The target was a plasmid stabilization protein from Rhizobiaceae: MRRRGVRLSERAADDLTAIYDYVADTNPDAGGRVIKGITAKIKAIAASGLTGVSREHMKSGLRMIAVRNHLVYFRVTASHVFVLRILHGRQDISSKDFPESET

The starting design was a minibinder of 71 residues: MALAKLSKKKLSKKQKKEVRKTIKEAMPEIFKEAGEKIEKEEEEKKEVYYPEYVLDKIEYAIDYALAKIRQ

Predicted structure:
Amino acid sequence: MRRRGVRLSERAADDLTAIYDYVADTNPDAGGRVIKGITAKIKAIAASGLTGVSREHMKSGLRMIAVRNHLVYFRVTASHVFVLRILHGRQDISSKDFPESET
Amino acid sequence: MALAKLSKKKLSKKQKKEVRKTIKEAMPEIFKEAGEKIEKEEEEKKEVYYPEYVLDKIEYAIDYALAKIRQ
Repeated sequence: MRRRGVRLSERAADDLTAIYDYVADTNPDAGGRVIKGITAKIKAIAASGLTGVSREHMKSGLRMIAVRNHLVYFRVTASHVFVLRILHGRQDISSKDFPESET
Repeated sequence: MALAKLSKKKLSKKQKKEVRKTIKEAMPEIFKEAGEKIEKEEEEKKEVYYPEYVLDKIEYAIDYALAKIRQ
């Protein structure tokens, strides 16, 4: 009974759509597998509790977990997992979104 | 057994377009329906959040599109 509900942000929903469109442009089977891998991971986070790597320095309570070539950014409360963004691991986030020191 | 053989078959150019179209059409509808239900939780109205079932619908749409092509 410790399962959390999932809340998917509008930005994360747009991210999923864009990821499918990008991957499926060359291979719809791969596109489907990528999306299902991401959705399965989100459900696993909701079902099994806290996981992923803390990204507290970017935003309070922020966590991140990798699914193959994509990064799922989320927050966890007692009752919900809030999925905020789903980004490709090779996006230019390192130059702007990792300002502190070690990245 | 025949289904196992078909599961190894690569998608044709037409099939790729059909799968892409099917899923592209399904995703907006999933979020539209979910968005209509969210109006009841408008306290945090600056950030729209979809409930978990949208993930199930996306997974189903993918499974359906692929199963249709592979038959």

The site combined a target strand, V6 to S9, with helical surfaces extending from E10 to K43. The binder's first helix lay along target residues A13 to P28, its second along D29 to K43, and the connecting loop ran beside the strand. All structures and binding outcomes described here were computed rather than measured. Each variant was built on the best design so far, and its substitution was carried forward only if it improved the prediction.

The first substitution, Y50W, replaced a loop tyrosine that shared a backbone hydrogen bond with target L8 and rested against L8, E10 and A13. The change was predicted to hurt binding. The variant could not be placed reliably on the target, so its contacts were unknown; the larger indole may not have fitted.

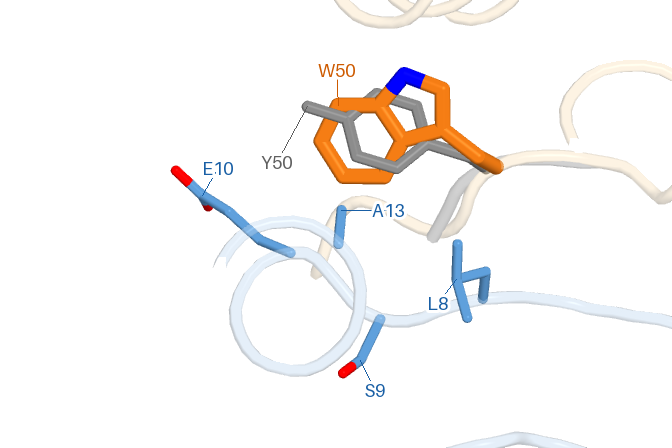
Y50W beside target L8, S9, E10 and A13, with the old side chain in gray, the new one in orange and target residues in blue. Dashes in these pictures mark polar contacts in a single prediction; the discussion ignores those that don't recur across predictions.

I23V shortened a first-helix side chain that lay against target Y20. It seemed to enhance predicted affinity and was kept. Valine still met Y20, while binder I62 lost contact with target K36. The smaller residue may have let the helix settle more comfortably, although the contacts did not explain the gain.

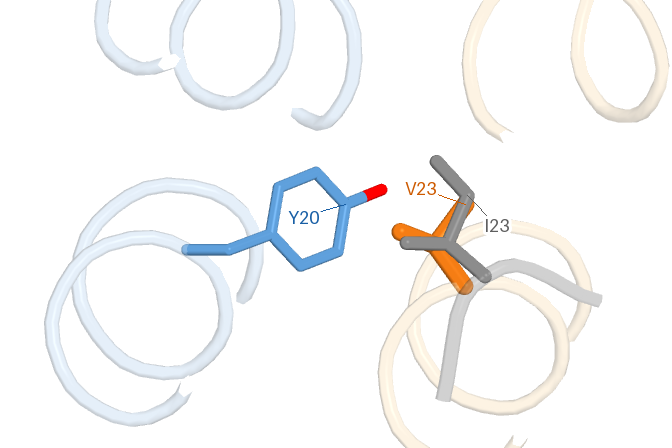
I23V beside target Y20.

In the second helix, L66Y replaced a leucine that only grazed target P28 and D29. The computed effect on binding was neutral. Tyrosine hydrogen-bonded to the backbone and side chain of D29, and binder I62 regained target K36, but binder R70 lost its salt bridge to D29. The gains and the loss may have cancelled.

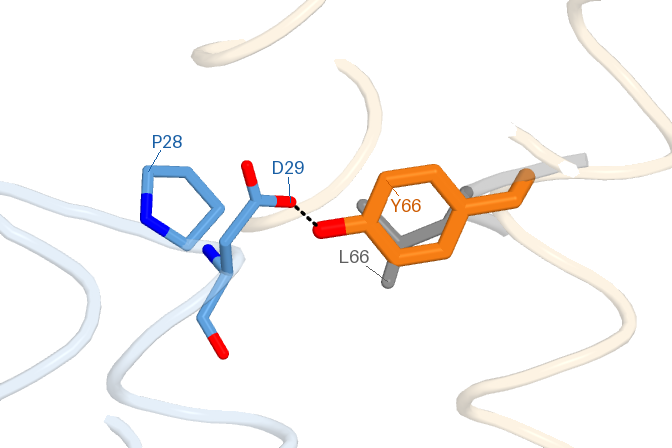
L66Y beside target P28 and D29.

The binder's own P28, in the first helix, had no lasting contact with the target. With P28K applied, binding was expected to go up, and the substitution was retained. Lysine just brushed target T17, and binder Y50 gained contact with target S9. Since proline lacks the amide hydrogen used in helical hydrogen bonds, a more regular helix was a plausible cause.

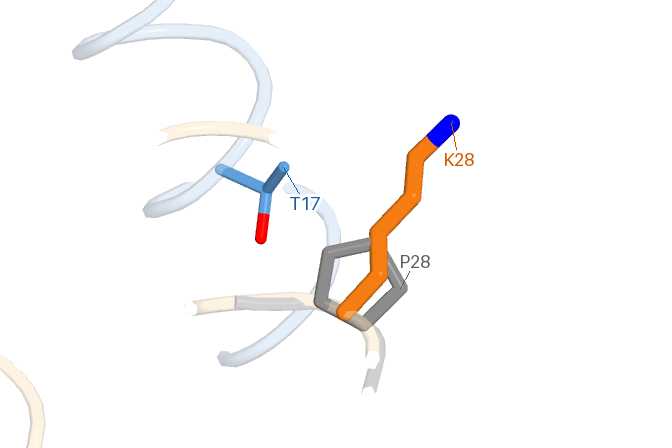
Binder substitution P28K beside target T17.

M27Q placed an amide in the first helix where methionine had nestled among target L16, T17 and Y20. In this binder, it reduced predicted binding. Glutamine kept only T17, and binder V48 no longer rested on target E10. New contacts from binder E47 to the backbone of target E100, and from binder I62 to target Y20, apparently could not make up for the lost hydrophobic fit.

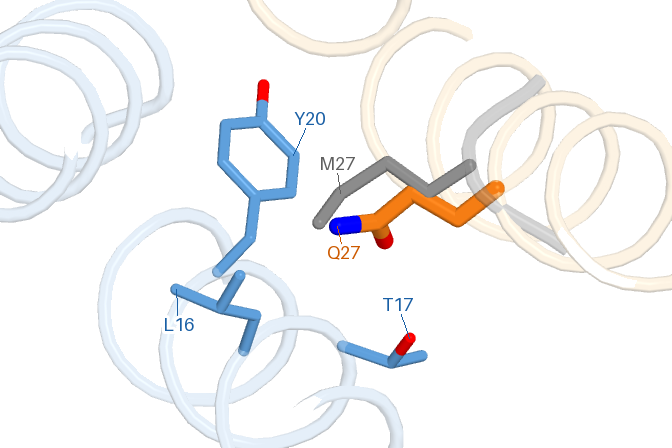
M27Q beside target L16, T17 and Y20.

V48N altered a loop valine that touched target E10 and shared a backbone hydrogen bond with it. Introduced into the best design so far, it loosened modelled binding. Asparagine still touched and hydrogen-bonded to E10, but the bond between the backbones was gone. The β-branched valine had probably helped hold the loop in the extended shape that such pairing requires.

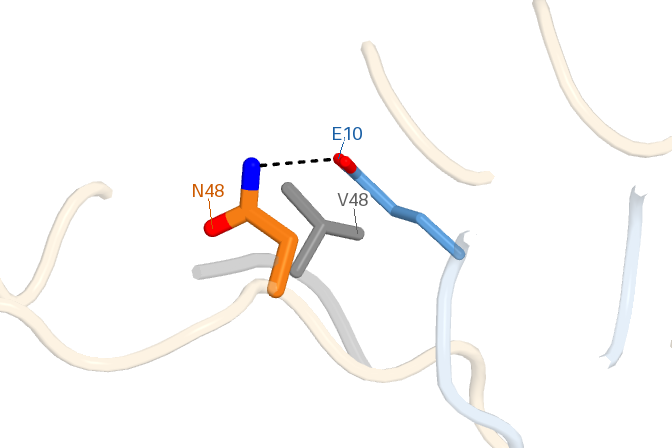
V48N beside target E10.

G35K added a side chain at a first-helix position with no persistent target contact. The change was predicted to help binding and was carried forward. Lysine formed a salt bridge with target E10. The charge pairing may have contributed, as may the replacement of a flexible glycine within a helix.

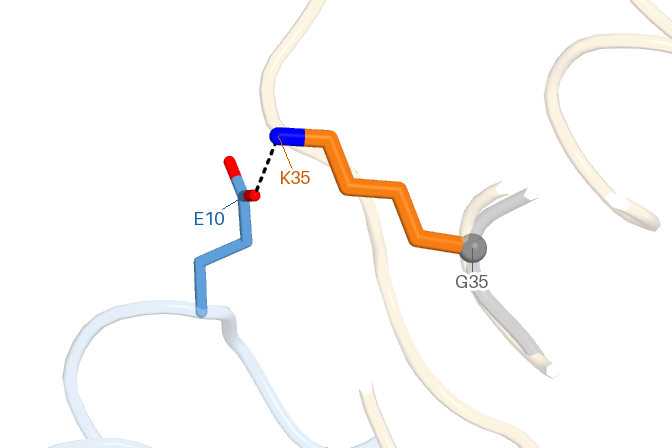
G35K beside target E10.

K5A removed a charge from the binder's N-terminal loop, where the lysine had not engaged the target in any sustained way. It seemed to leave predicted affinity intact. Alanine found no partner either, suggesting that the position had little part in recognition.

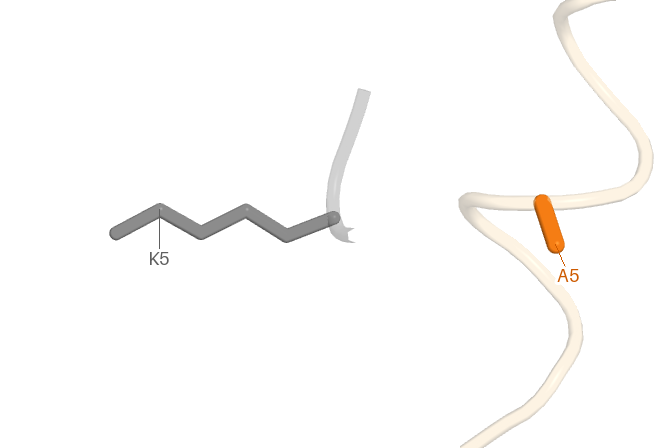
K5A, with the earlier binder laid onto the new pose and no target residue near enough to draw.

E43G replaced a glutamate in the connecting loop that likewise lacked a regular partner on the target. Its computed effect on binding was positive, and it was kept. Glycine made no lasting contact, so the interface offered no direct explanation. Its backbone freedom may have eased the turn leading toward the target strand.

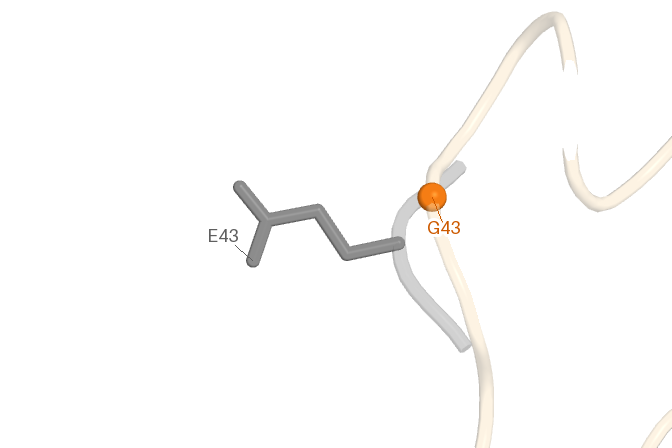
E43G, with no target residue near enough to draw.

Y50F removed the hydroxyl from the loop tyrosine, which by then lay against target L8, S9, E10 and A13. With this substitution, binding was expected to stay flat. Phenylalanine preserved those contacts and the backbone bond to L8, while binder K35 added close contact with target E10. Together with Y50W, this suggested that ring size mattered and the hydroxyl was dispensable.

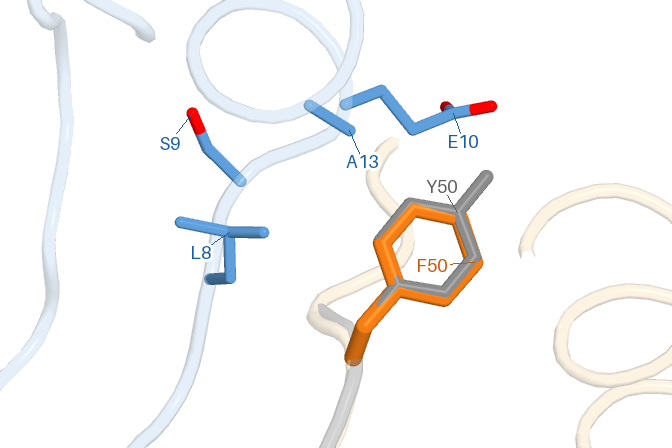
Y50F beside target L8, S9, E10 and A13.

R20Y replaced a first-helix arginine that formed salt bridges with target D21 and D25, hydrogen-bonded to the D21 backbone and leaned on A24 and D25. In this binder, it reduced modelled binding. The tyrosine touched target Y20, D21, A24 and D25 and hydrogen-bonded to D21, but the salt bridges vanished, and binder K28 left target T17. A neutral ring was apparently a poor exchange for positive charge at this acidic patch.

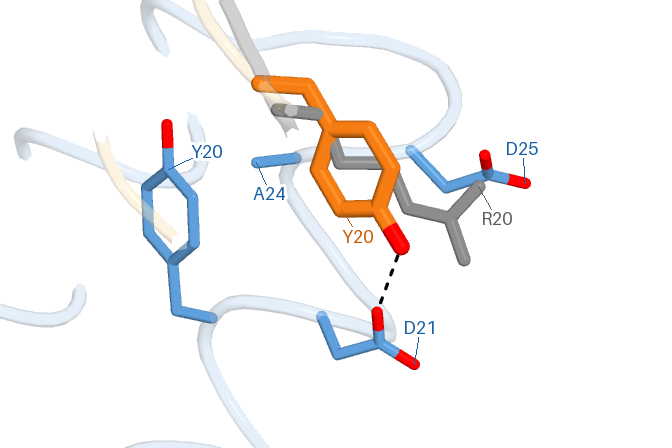
Binder substitution R20Y beside target Y20, D21, A24 and D25.

L3K exchanged a leucine in the N-terminal loop that had no consistent target contact. Built into the best design so far, it preserved predicted binding. Lysine also remained unengaged, consistent with the indifference seen at nearby position 5.

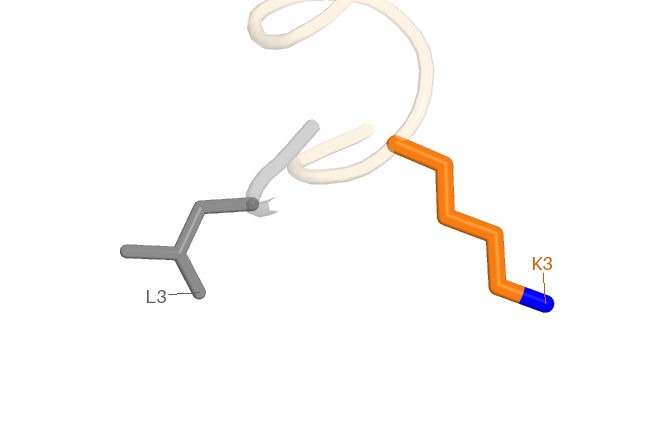
L3K, with the earlier binder laid onto the new pose and no target residue near enough to draw.

Y49W enlarged a loop residue that lay across target R7, L8, S9 and F82. The change was predicted to be neutral for binding. Tryptophan retained those neighbors and also reached target L84 and S101. There appeared to be more room here than at binder position 50, but the wider contact brought no evident benefit.

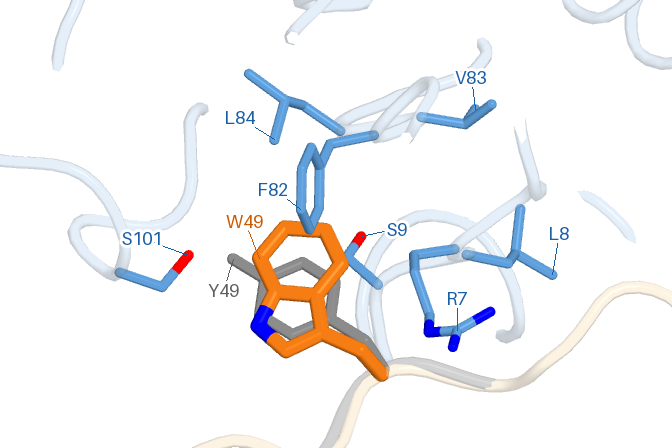
Y49W beside target R7, L8, S9, F82, L84 and S101.

In the second helix, D56Y replaced an aspartate that formed a salt bridge with target K43. It seemed to leave computed affinity intact. The tyrosine lay against K43 instead, and contact with the lysine's hydrocarbon chain may have compensated for the lost charge pair.

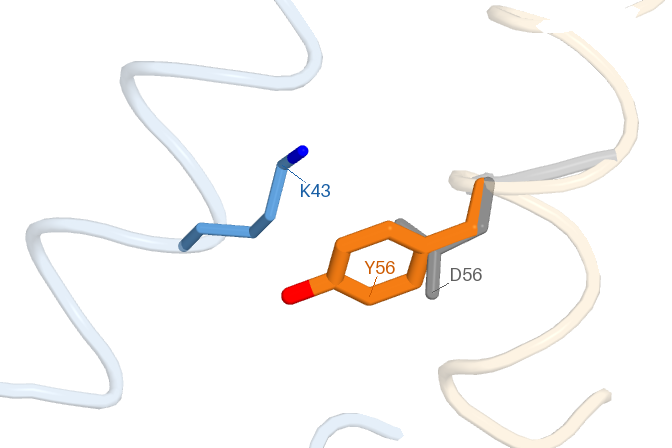
D56Y beside target K43.

L55F introduced a ring at the neighboring position, where leucine touched target T39 and I42. The predicted effect on binding was neutral. Phenylalanine additionally reached target V6, L8 and K43. Binder E59 and I62 gained target K36 and Y20, respectively, while binder K28 lost target T17. Leucine may already have supplied the useful hydrophobic contact here.

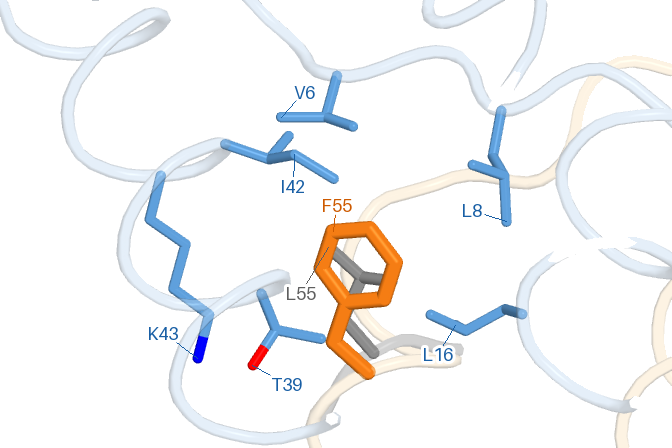
L55F beside target V6, L8, L16, T39, I42 and K43.

V19Y enlarged a first-helix residue that rested on target P28. With it applied, binding was expected to go down. Tyrosine still met that proline, and binder E59 and I62 gained close contact with target T39 and K36, respectively. The contacts thus did not account for the decline, though the ring may have been awkward to accommodate.

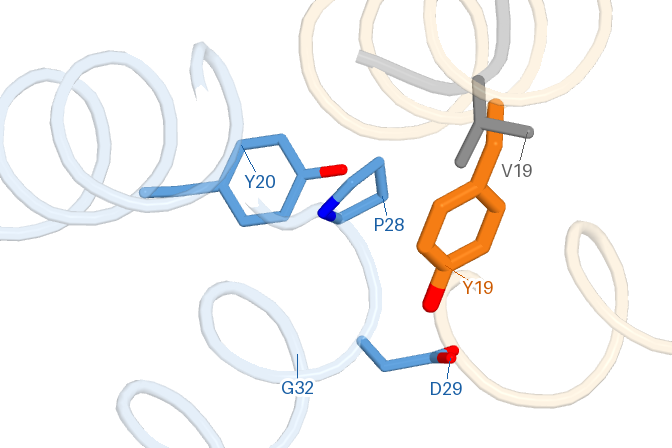
V19Y beside target Y20, P28, D29 and G32.

K35Y replaced the first-helix lysine that formed a salt bridge with target E10. In this binder, it did not appreciably alter predicted binding. Tyrosine only skimmed E10, while binder E52 gained a backbone hydrogen bond with target V6. Either that bond offset the lost salt bridge, or the earlier benefit of G35K had come mainly from removing glycine.

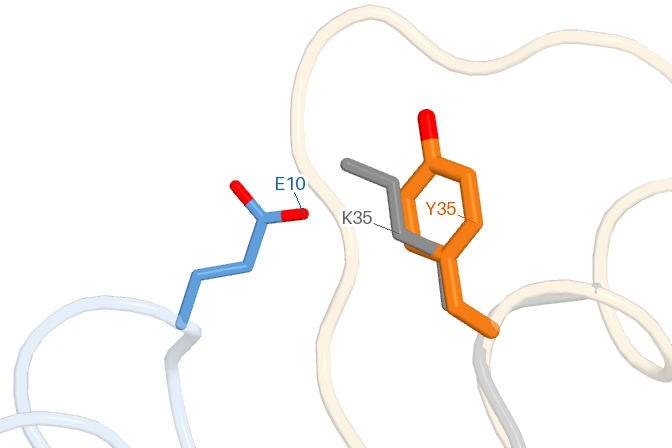
K35Y beside target E10.

Y49I put a branched aliphatic side chain in place of the loop ring that covered target R7, L8, S9 and F82. Introduced into the best design so far, it preserved modelled binding. Isoleucine kept only R7 and F82, and binder Y50 and L55 lost target S9 and I42, respectively. New hydrogen bonding from binder E52 to the backbone of target V6 may have compensated. As with Y49W, the position appeared tolerant of different hydrophobic shapes.

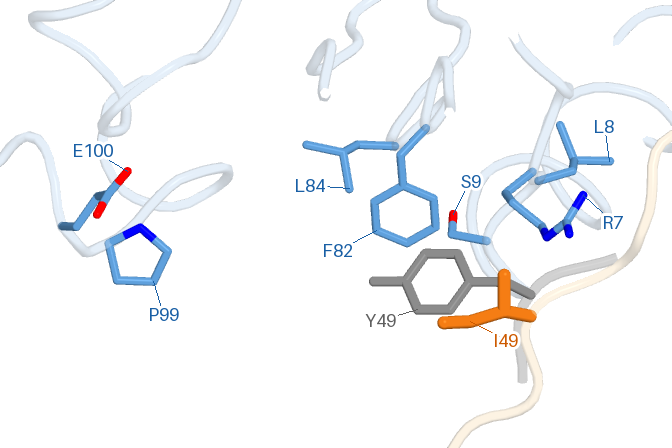
Y49I beside target R7, L8, S9, F82 and L84.

The best design overall carried I23V, P28K, G35K and E43G, and was predicted to bind far better than the start, with a confidently modelled interface. Its sequence was: MALAKLSKKKLSKKQKKEVRKTVKEAMKEIFKEAKEKIEKEEGEKKEVYYPEYVLDKIEYAIDYALAKIRQ

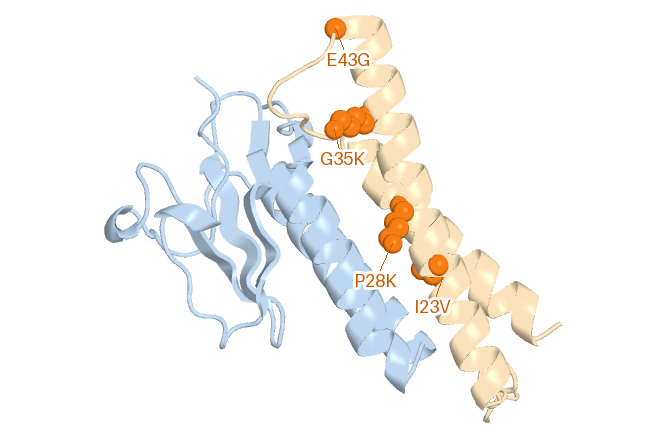
The final complex, with the target in pale blue, the binder in pale orange and side chains differing from the start as orange spheres.

Taken together, the predictions favored a binder whose loop paired with the backbone of target L8 and E10, with valine at position 48 and tyrosine or phenylalanine at 50. In the first helix, they favored hydrophobic M27 against target L16, T17 and Y20, positively charged R20 against target D21 and D25, and compact valines at 19 and 23. Lysine was preferred to proline at binder position 28, lysine or tyrosine served at 35, and glycine was preferred to glutamate at 43, all possibly through effects on the binder's own conformation.

In the model, the second helix contributed hydrophobic L55, I62 and L66, acidic side chains facing target K36 and K43, and R70 facing target D29, although only positions 55, 56 and 66 were varied. Larger aromatic residues at those positions or at 49 brought no predicted advantage, nor did the N-terminal substitutions. The predictions argued against tryptophan at binder position 50, tyrosine at 19 or 20, and polar amides in place of M27 or V48.